# A nanobody against an actinomycete toxin, mutation by mutation

The target is the toxin component of a toxin-antitoxin system from Actinomycetes, and the binder is a 117-residue nanobody.

Target sequence: MLTKVNKVEVKESAYKHGVSTIDLLHAVNTPIDVFPMDGYRIVIGAGTDGTLLEIGIRNQVIFHAMKARPKYLRRKR

Starting design: QVQLQESGGGLVQAGGSLRLSCKASGITVSRYEMTWYRQAPGKERELVALIDYYGSTLTVDSVKGRFTISRDNVQNTVYLEMNNLKPEDTAVYYCNAQPRYSPEQYWGQGTQVTVSS

This is the structural model for those sequences.
Amino acid sequence: MLTKVNKVEVKESAYKHGVSTIDLLHAVNTPIDVFPMDGYRIVIGAGTDGTLLEIGIRNQVIFHAMKARPKYLRRKR
Amino acid sequence: QVQLQESGGGLVQAGGSLRLSCKASGITVSRYEMTWYRQAPGKERELVALIDYYGSTLTVDSVKGRFTISRDNVQNTVYLEMNNLKPEDTAVYYCNAQPRYSPEQYWGQGTQVTVSS
């Protein structure tokens, strides 16, 4: 099931871990890092409370959102 | 048991106004992101407006300046004030409650809004 939020589409799976709409939008609009994957990307950004989130985006569809896992928080490469 | 009960829908002429209510029981609305969605037949569901845990609001571009979401914590109720209604606002409007960082969310049954030209 898809839900439109202005020009963004969000799958029901994106809410599975309880990241709210306001927090996922804040994170994608203020990205800290982006990790390209096969056919999608992971955007790291903060929710409105400063919690770091990982947001999965395939094309223009947000399909995944949760608190960022440690593998995305390592900035030293 | 958790219930969200929408009311206030109906038939209204273009340019008119309606106020939708979402009365909650079994939860405290201030602990949830409270959202109004709408869906017209054959169309994707769309977010209309939300009010978060801190009372901050988001209203989508298509209704900005015309629709206002608000919350009454004493009545445990969320409102959608709709002004300058247009035929394209015709839809079933749904109330939703989502807690922060928890998967459980709740839905109302919806209320029909019909805007005639």

Residues are numbered sequentially along each chain, not by an antibody scheme. All structures and effects come from comparing computed models, and none is measured.

The starting design engages the target with both framework and loops. Framework residues Arg45 and Leu47 form backbone hydrogen bonds with target Lys4, in a strand. Glu33 of CDR1 and the CDR2 leucines meet target Ser20, Thr21 and Ile22, where a loop enters a helix. CDR3 reaches target Glu12, Gly18, Asp23 and Asp49. Every mutation is in the binder, and each mutant is built from the running best and compared with it.

## 1. L58Y

Leu58, in CDR2, rests against target Ile22. With tyrosine here, the models show a large loss in affinity. Tyr58 hydrogen-bonds to target Asn6 and touches Leu25, but leaves Ile22, and binder Gln105 loses its bond to target Glu12. The new contacts apparently cannot replace the aliphatic fit.

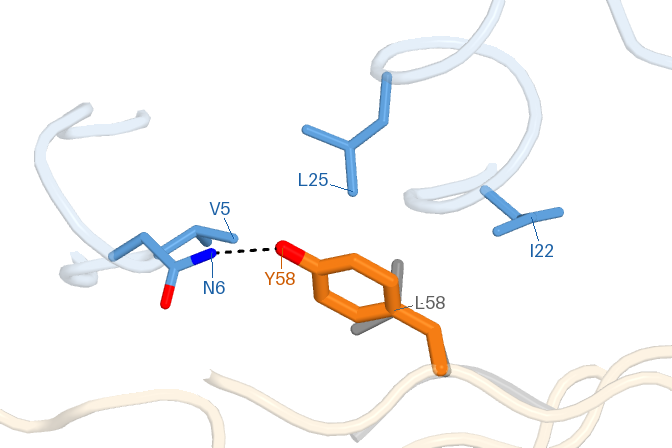
L58Y near target Asn6, Ile22 and Leu25, with the old side chain gray, the new one orange and target residues blue. Throughout, dashed lines are the polar contacts of just the one model drawn; the text counts only contacts that most of the models share.

## 2. D52F

Asp52, in CDR2, only grazes target Ile22. The D52F substitution sharply reduces predicted affinity, and the mutant finds no reliable binding position. A large ring may be hard to accommodate at this edge of the interface.

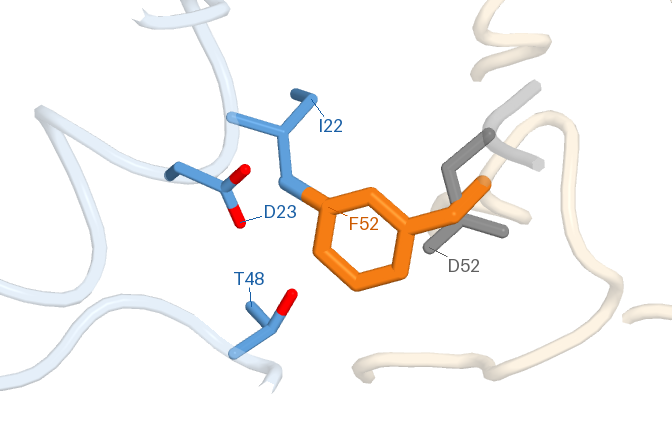
D52F beside target Ile22, Asp23 and Thr48.

## 3. E33P, Y101F and S102N

Glu33 hydrogen-bonds to target Ser20 and the backbone of Thr21 and Ile22. In CDR3, Tyr101 bonds to target Asp49 and the Gly18 backbone while lying against Val19, Thr51, Leu53 and Lys67. Ser102 skims target His17 and Gly18.

The computed verdict is a much weaker binder. Pro33 makes none of the glutamate's hydrogen bonds, Phe101 loses Asp49 and Thr51, and Asn102 stays peripheral. The missing polar groups are plausible causes, though their shares cannot be separated.

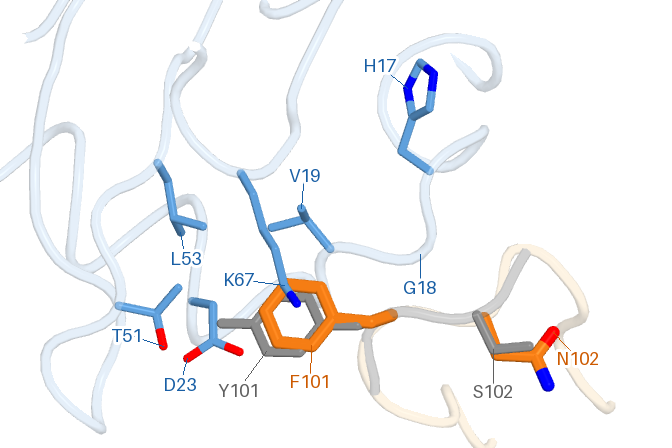
Y101F and S102N near target Gly18, Val19, Leu53 and Lys67.

## 4. D52V, Q98Y and Q105H

Asp52 brushes target Ile22. In CDR3, Gln98 lightly touches target Tyr15 and Gly18, and Gln105 hydrogen-bonds to Glu12. Modelled affinity declines steeply from the running best.

Val52 now meets Ile22, Tyr98 bonds to the backbone of Tyr15 and Val19, and His105 trades Glu12 for Tyr15. Binder Glu33, Leu47 and Tyr101 each lose some packing, so the added contacts may come at the expense of the existing fit.

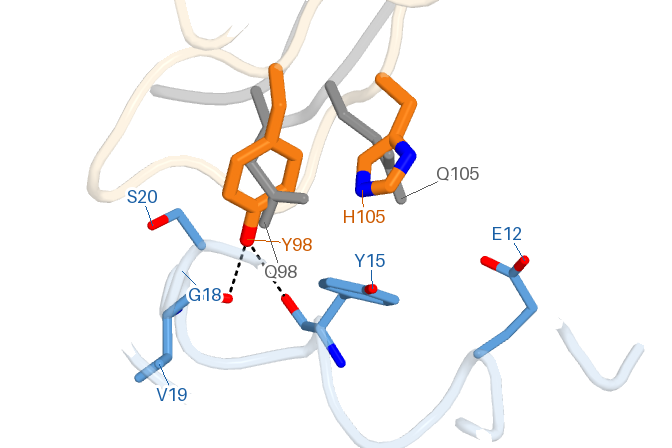
Q98Y and Q105H with target Glu12, Tyr15, Val19 and Ser20.

## 5. Y101H

Tyr101 lies among target Val19, Thr51, Leu53 and Lys67, bonding to Asp49 and Gly18. With histidine, predicted affinity falls. Of those contacts, only the backbone bond to Gly18 survives, and binder Arg45 loses its salt bridge to target Glu12. The smaller ring probably cannot both fill the site and reach Asp49.

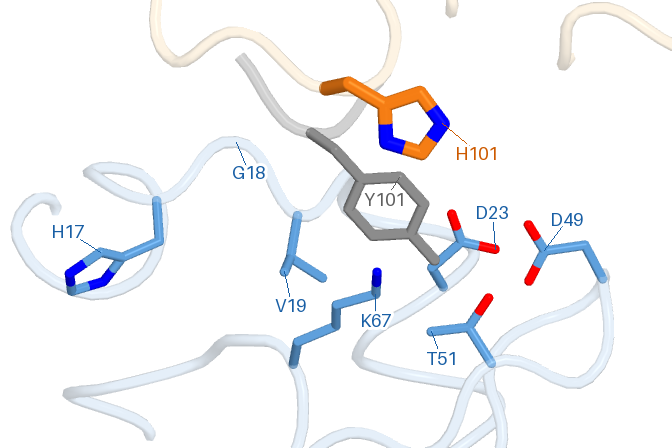
Y101H near target Gly18, Val19, Asp49 and Lys67.

## 6. R100T

Arg100, in CDR3, forms salt bridges with target Asp23 and Asp49 and a hydrogen bond with Thr48. R100T is expected to weaken binding greatly, and no dependable complex emerges. Short, neutral threonine presumably leaves this acidic patch without a partner.

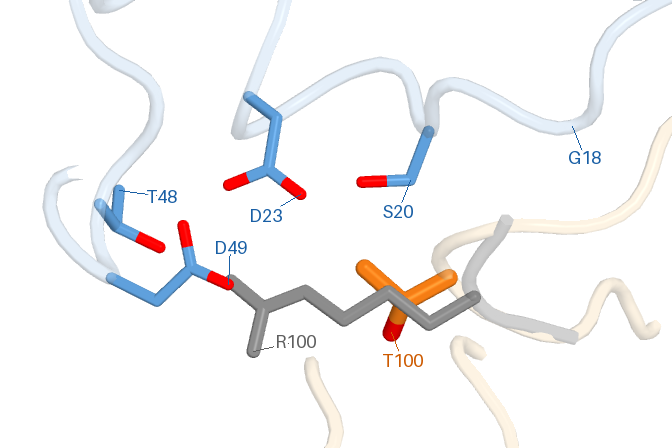
R100T, laid onto the earlier design's pose, near target Asp23, Thr48 and Asp49.

## 7. Q105R

Gln105 hydrogen-bonds to Glu12, on a target helix. With arginine here, the models show a gain in affinity. Arg105 forms a salt bridge with Glu12 and lies against target Tyr15. Its charge and length probably let it serve both the acid and the ring. This mutant becomes the running best.

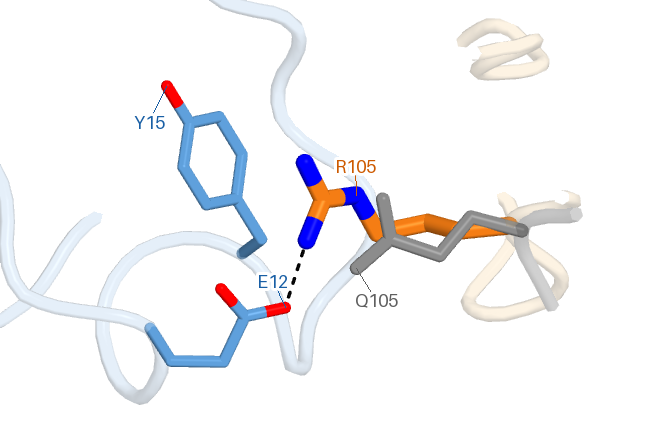
Q105R beside target Glu12 and Tyr15.

## 8. D52S, T57I and S102I

Asp52 grazes target Ile22, Thr57 in CDR2 has no lasting target contact, and Ser102 skims target Gly18. Together the substitutions enhance predicted affinity.

The new side chains engage the target no more than the old ones, although binder Pro103 now rests on target His17. The contacts do not clearly explain the gain, and no single mutation can be credited. All three join Q105R in the running best.

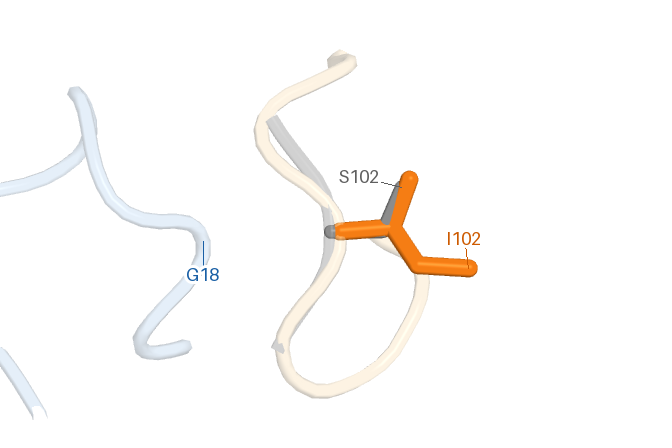
S102I beside target Gly18.

## 9. E33I, I102S and R105Q

Glu33 bonds to the target's Ser20–Ile22 segment, Ile102 brushes Gly18, and Arg105 pairs with Glu12. The computed verdict is a severely impaired binder, with no settled position on the target.

Ser102 and Gln105 both occur in the well-seated starting design, so suspicion falls on Ile33, which has no polar group. This mutant does not isolate it, however.

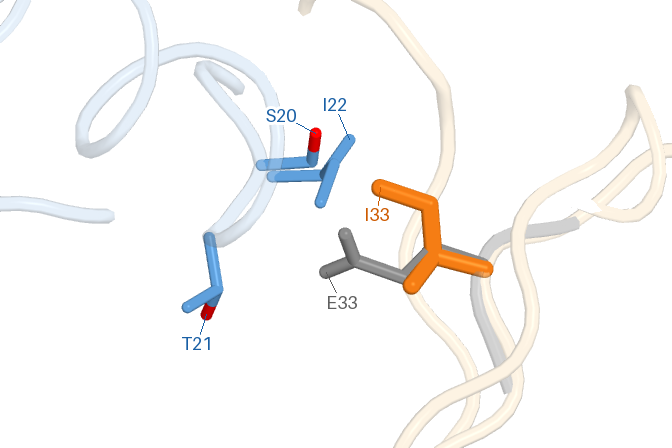
E33I, laid onto the earlier design's pose, near target Ser20, Thr21 and Ile22.

## 10. E33F

Glu33 both touches and hydrogen-bonds to target Ser20, Thr21 and Ile22. With phenylalanine, modelled affinity drops far below the running best, and no reliable complex forms. Backbone NH groups at the start of a helix are natural partners for a carboxylate, so the glutamate probably provides a cap that a nonpolar ring cannot.

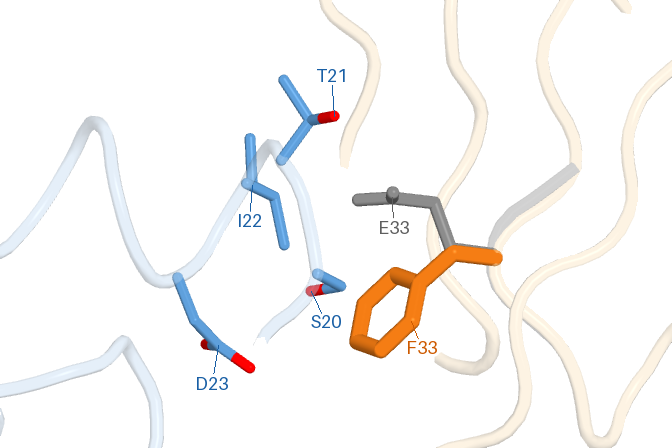
E33F, laid onto the earlier design's pose, near target Ser20 through Asp23.

## 11. Y53M, I102Y and R105H

Tyr53, in CDR2, touches and hydrogen-bonds to target Ser20. Ile102 skims target Gly18, and Arg105 holds Glu12 and Tyr15. For this mutant, predicted affinity falls steeply.

Met53 makes no persistent contact, Tyr102 remains marginal, and His105 keeps Tyr15 but not the salt bridge. Losing polar links at both 53 and 105 is a likely explanation.

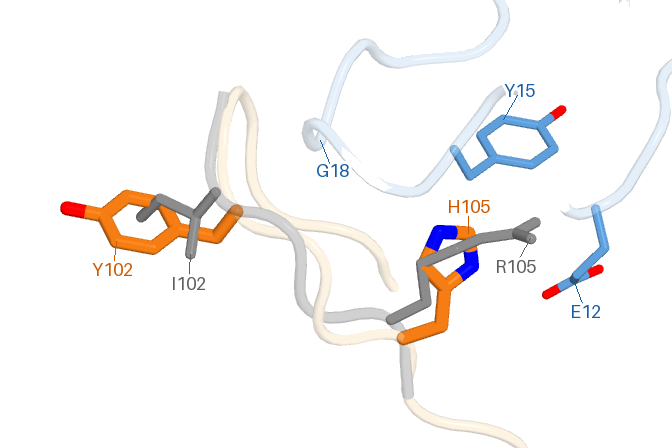
R105H and I102Y with target Glu12, Tyr15 and Gly18.

## 12. S52F

Ser52 makes only glancing contact with target Ile22. S52F is expected to weaken binding. The complex holds together in this background, and Phe52 presses against Ile22. But binder Glu33 loses its packing there, and Tyr53 its bond to target Ser20, which suggests that the ring crowds its neighbors.

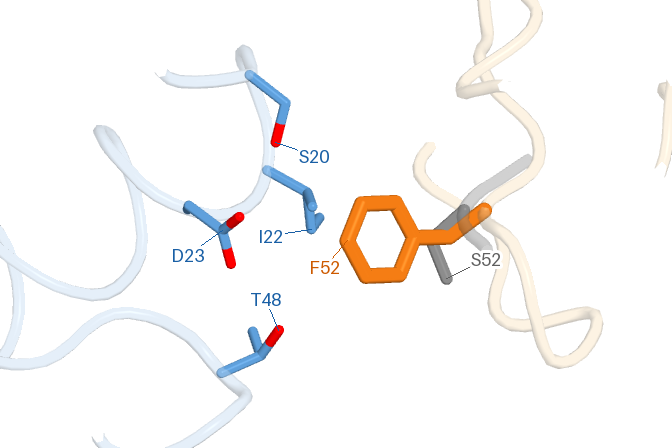
S52F near target Ser20, Ile22 and Asp23.

## 13. Y54L, I102R and R105L

Tyr54, in CDR2, grazes target Thr48, Ile102 brushes Gly18, and Arg105 engages Glu12 and Tyr15. The models show a large loss in affinity.

Leu54 leaves the interface, Arg102 stays at its edge, and Leu105 scarcely reaches Tyr15. The missing Glu12 salt bridge is a likely contributor, though binder Gln98 and Pro103 also lose contacts.

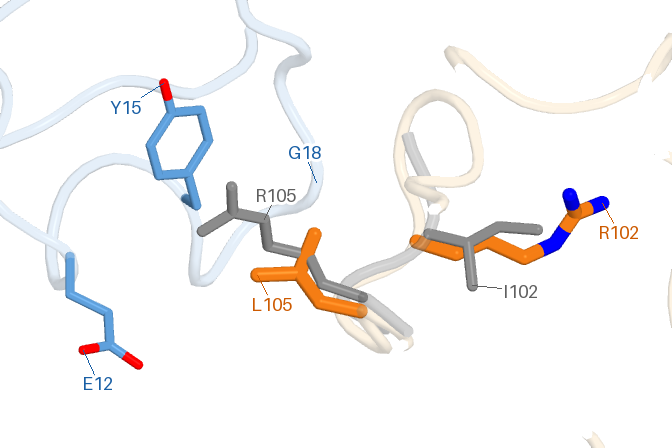
R105L and I102R with target Glu12, Tyr15 and Gly18.

## 14. E33Y, Y53A and P103D

Glu33 and Tyr53 both bond to target Ser20, Glu33 also holds the Thr21–Ile22 backbone, and Pro103 rests on target His17. These substitutions greatly reduce predicted affinity and leave the binding position uncertain. The result resembles E33F, so a ring at 33 might be enough to cause it, but the other mutations may contribute.

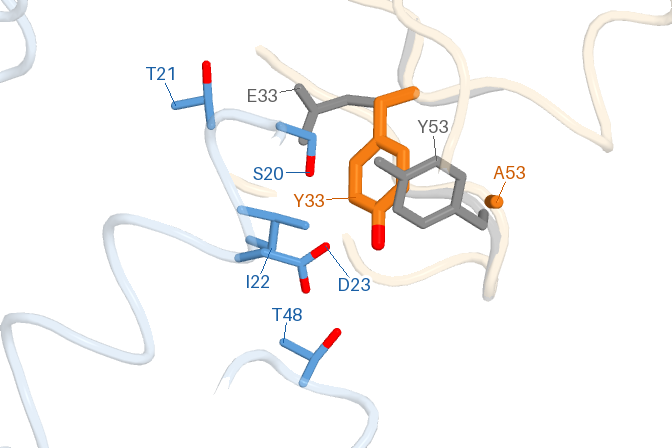
E33Y and Y53A, laid onto the earlier design's pose, near target Ser20, Thr21 and Ile22.

## 15. Y101F, I102L and R105H

Tyr101 fills its site beside target Asp49, Ile102 skims Gly18, and Arg105 pairs with Glu12. The computed verdict is a far weaker binder.

Phe101 retains only the Gly18 backbone bond and contact with target Lys67. Leu102 stays marginal, and His105 touches Tyr15 alone. The mutant no longer holds Asp49 from position 101 or Glu12 from 105, and both losses probably matter.

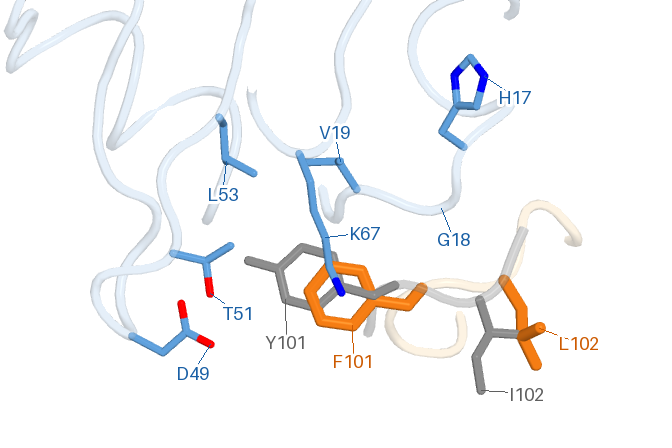
Y101F and I102L near target Gly18, Asp49 and Lys67.

## 16. Q98H

In the running best, Gln98 bonds to the target's Gly18 backbone and touches Ser20. With histidine, modelled affinity shows essentially no change. His98 preserves both interactions and adds contact with target Tyr15, apparently standing in for the amide without further benefit. Gln98 is retained.

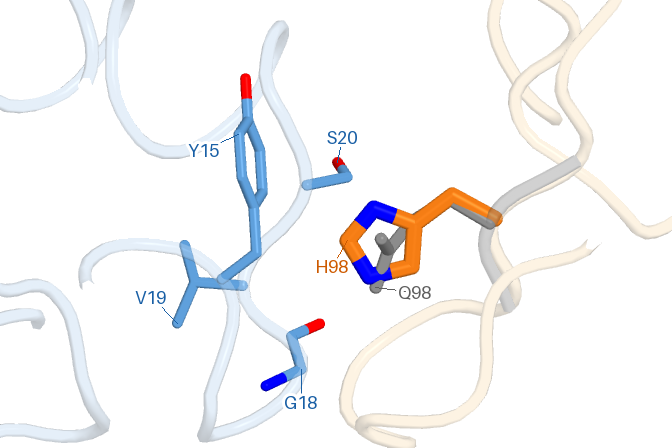
Q98H with target Tyr15, Gly18 and Ser20.

## 17. Y54K

Tyr54 only brushes target Thr48. With lysine, predicted affinity stays about level. Lys54 finds no lasting partner, even with target Asp49 in the vicinity, and binder Gln98 loses its bond to target Gly18. Position 54 seems to contribute little, and the running best is unchanged.

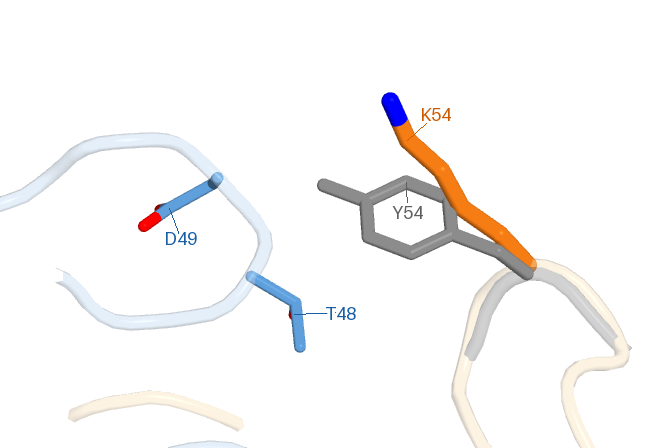
Y54K near target Thr48 and Asp49.

## 18. L50P, Y54E and R100Y

Leu50, in CDR2, lies against target Thr21 and Ile22. Tyr54 grazes target Thr48, and Arg100 bridges Asp23 and Asp49. The combination is expected to weaken binding greatly.

The nanobody shifts on the target. Pro50 keeps the leucine's contacts and adds target Leu25, but Glu54 and Tyr100 make no stable contact. Losing the arginine is a likely cause, as with R100T, and proline may also distort the binder's strand.

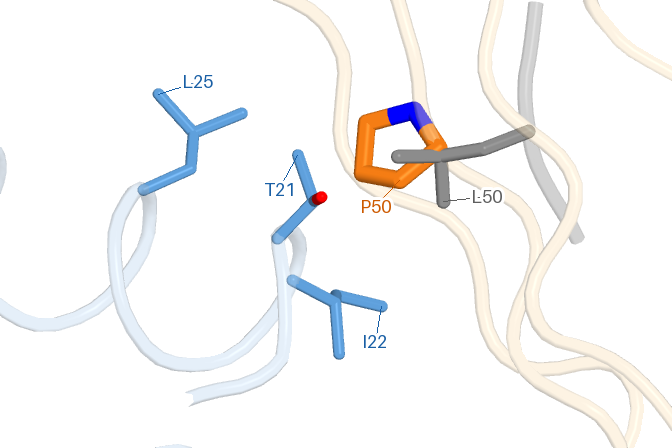
L50P with target Thr21, Ile22 and Leu25.

## 19. E33D, Y101R and I102V

Glu33 caps the target helix at Thr21 and Ile22, Tyr101 sits between target Val19 and Asp49, and Ile102 skims Gly18. The models show a large loss in affinity.

Asp33 bonds only to target Ser20, suggesting that charge without reach is insufficient. Arg101 keeps just the Gly18 backbone bond, Val102 stays peripheral, and binder Arg100 loses its salt bridge to target Asp23. The damage cannot be assigned to one mutation.

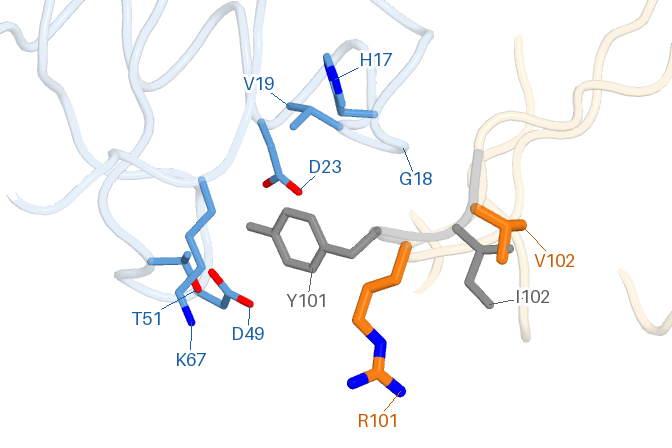
Y101R and I102V near target Gly18, Val19 and Asp49.

## The best design and what the target asks of a binder

The best design is mutant 8, which carries D52S, T57I, S102I and Q105R. It is predicted to bind far better than the starting design, with a confidently modelled interface.

Final design: QVQLQESGGGLVQAGGSLRLSCKASGITVSRYEMTWYRQAPGKERELVALISYYGSILTVDSVKGRFTISRDNVQNTVYLEMNNLKPEDTAVYYCNAQPRYIPERYWGQGTQVTVSS

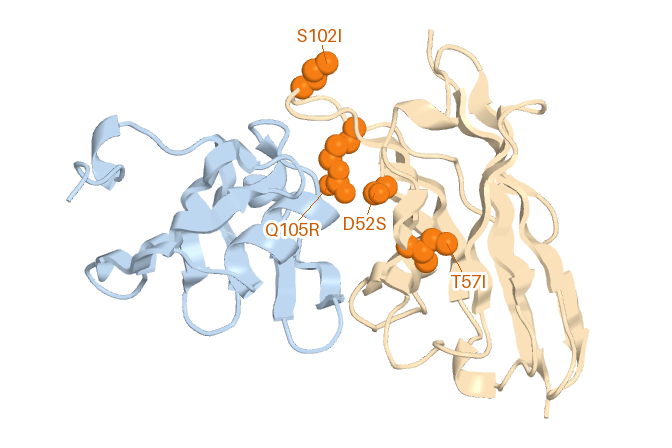
The whole final complex, with the target pale blue, the binder pale orange and side chains that differ from the start as orange spheres.

The predictions favor a binder whose side chains match the target's polar groups in both chemistry and reach. Glutamate at 33 caps the target helix at Thr21 and Ile22. Arginine at 100 spans target Asp23 and Asp49, and arginine at 105 serves Glu12 and Tyr15. Tyrosine at 101 combines a ring that fills its site with a hydroxyl for Asp49.

Around these, the models favor leucine at 58 against target Ile22, and serine over phenylalanine at 52. Binder Leu50 and Tyr53 are supported only by combined mutations, as are Ile57 and Ile102. The framework's backbone pairing with target Lys4 persists but is not directly tested. Position 98 accepts glutamine or histidine, and 54 accepts tyrosine or lysine.

The predictions argue against nonpolar side chains at 33, giving up the positive charge at 100 or 105, replacing Tyr101, and adding bulky rings at 52 or 58, where new contacts come at the cost of established ones.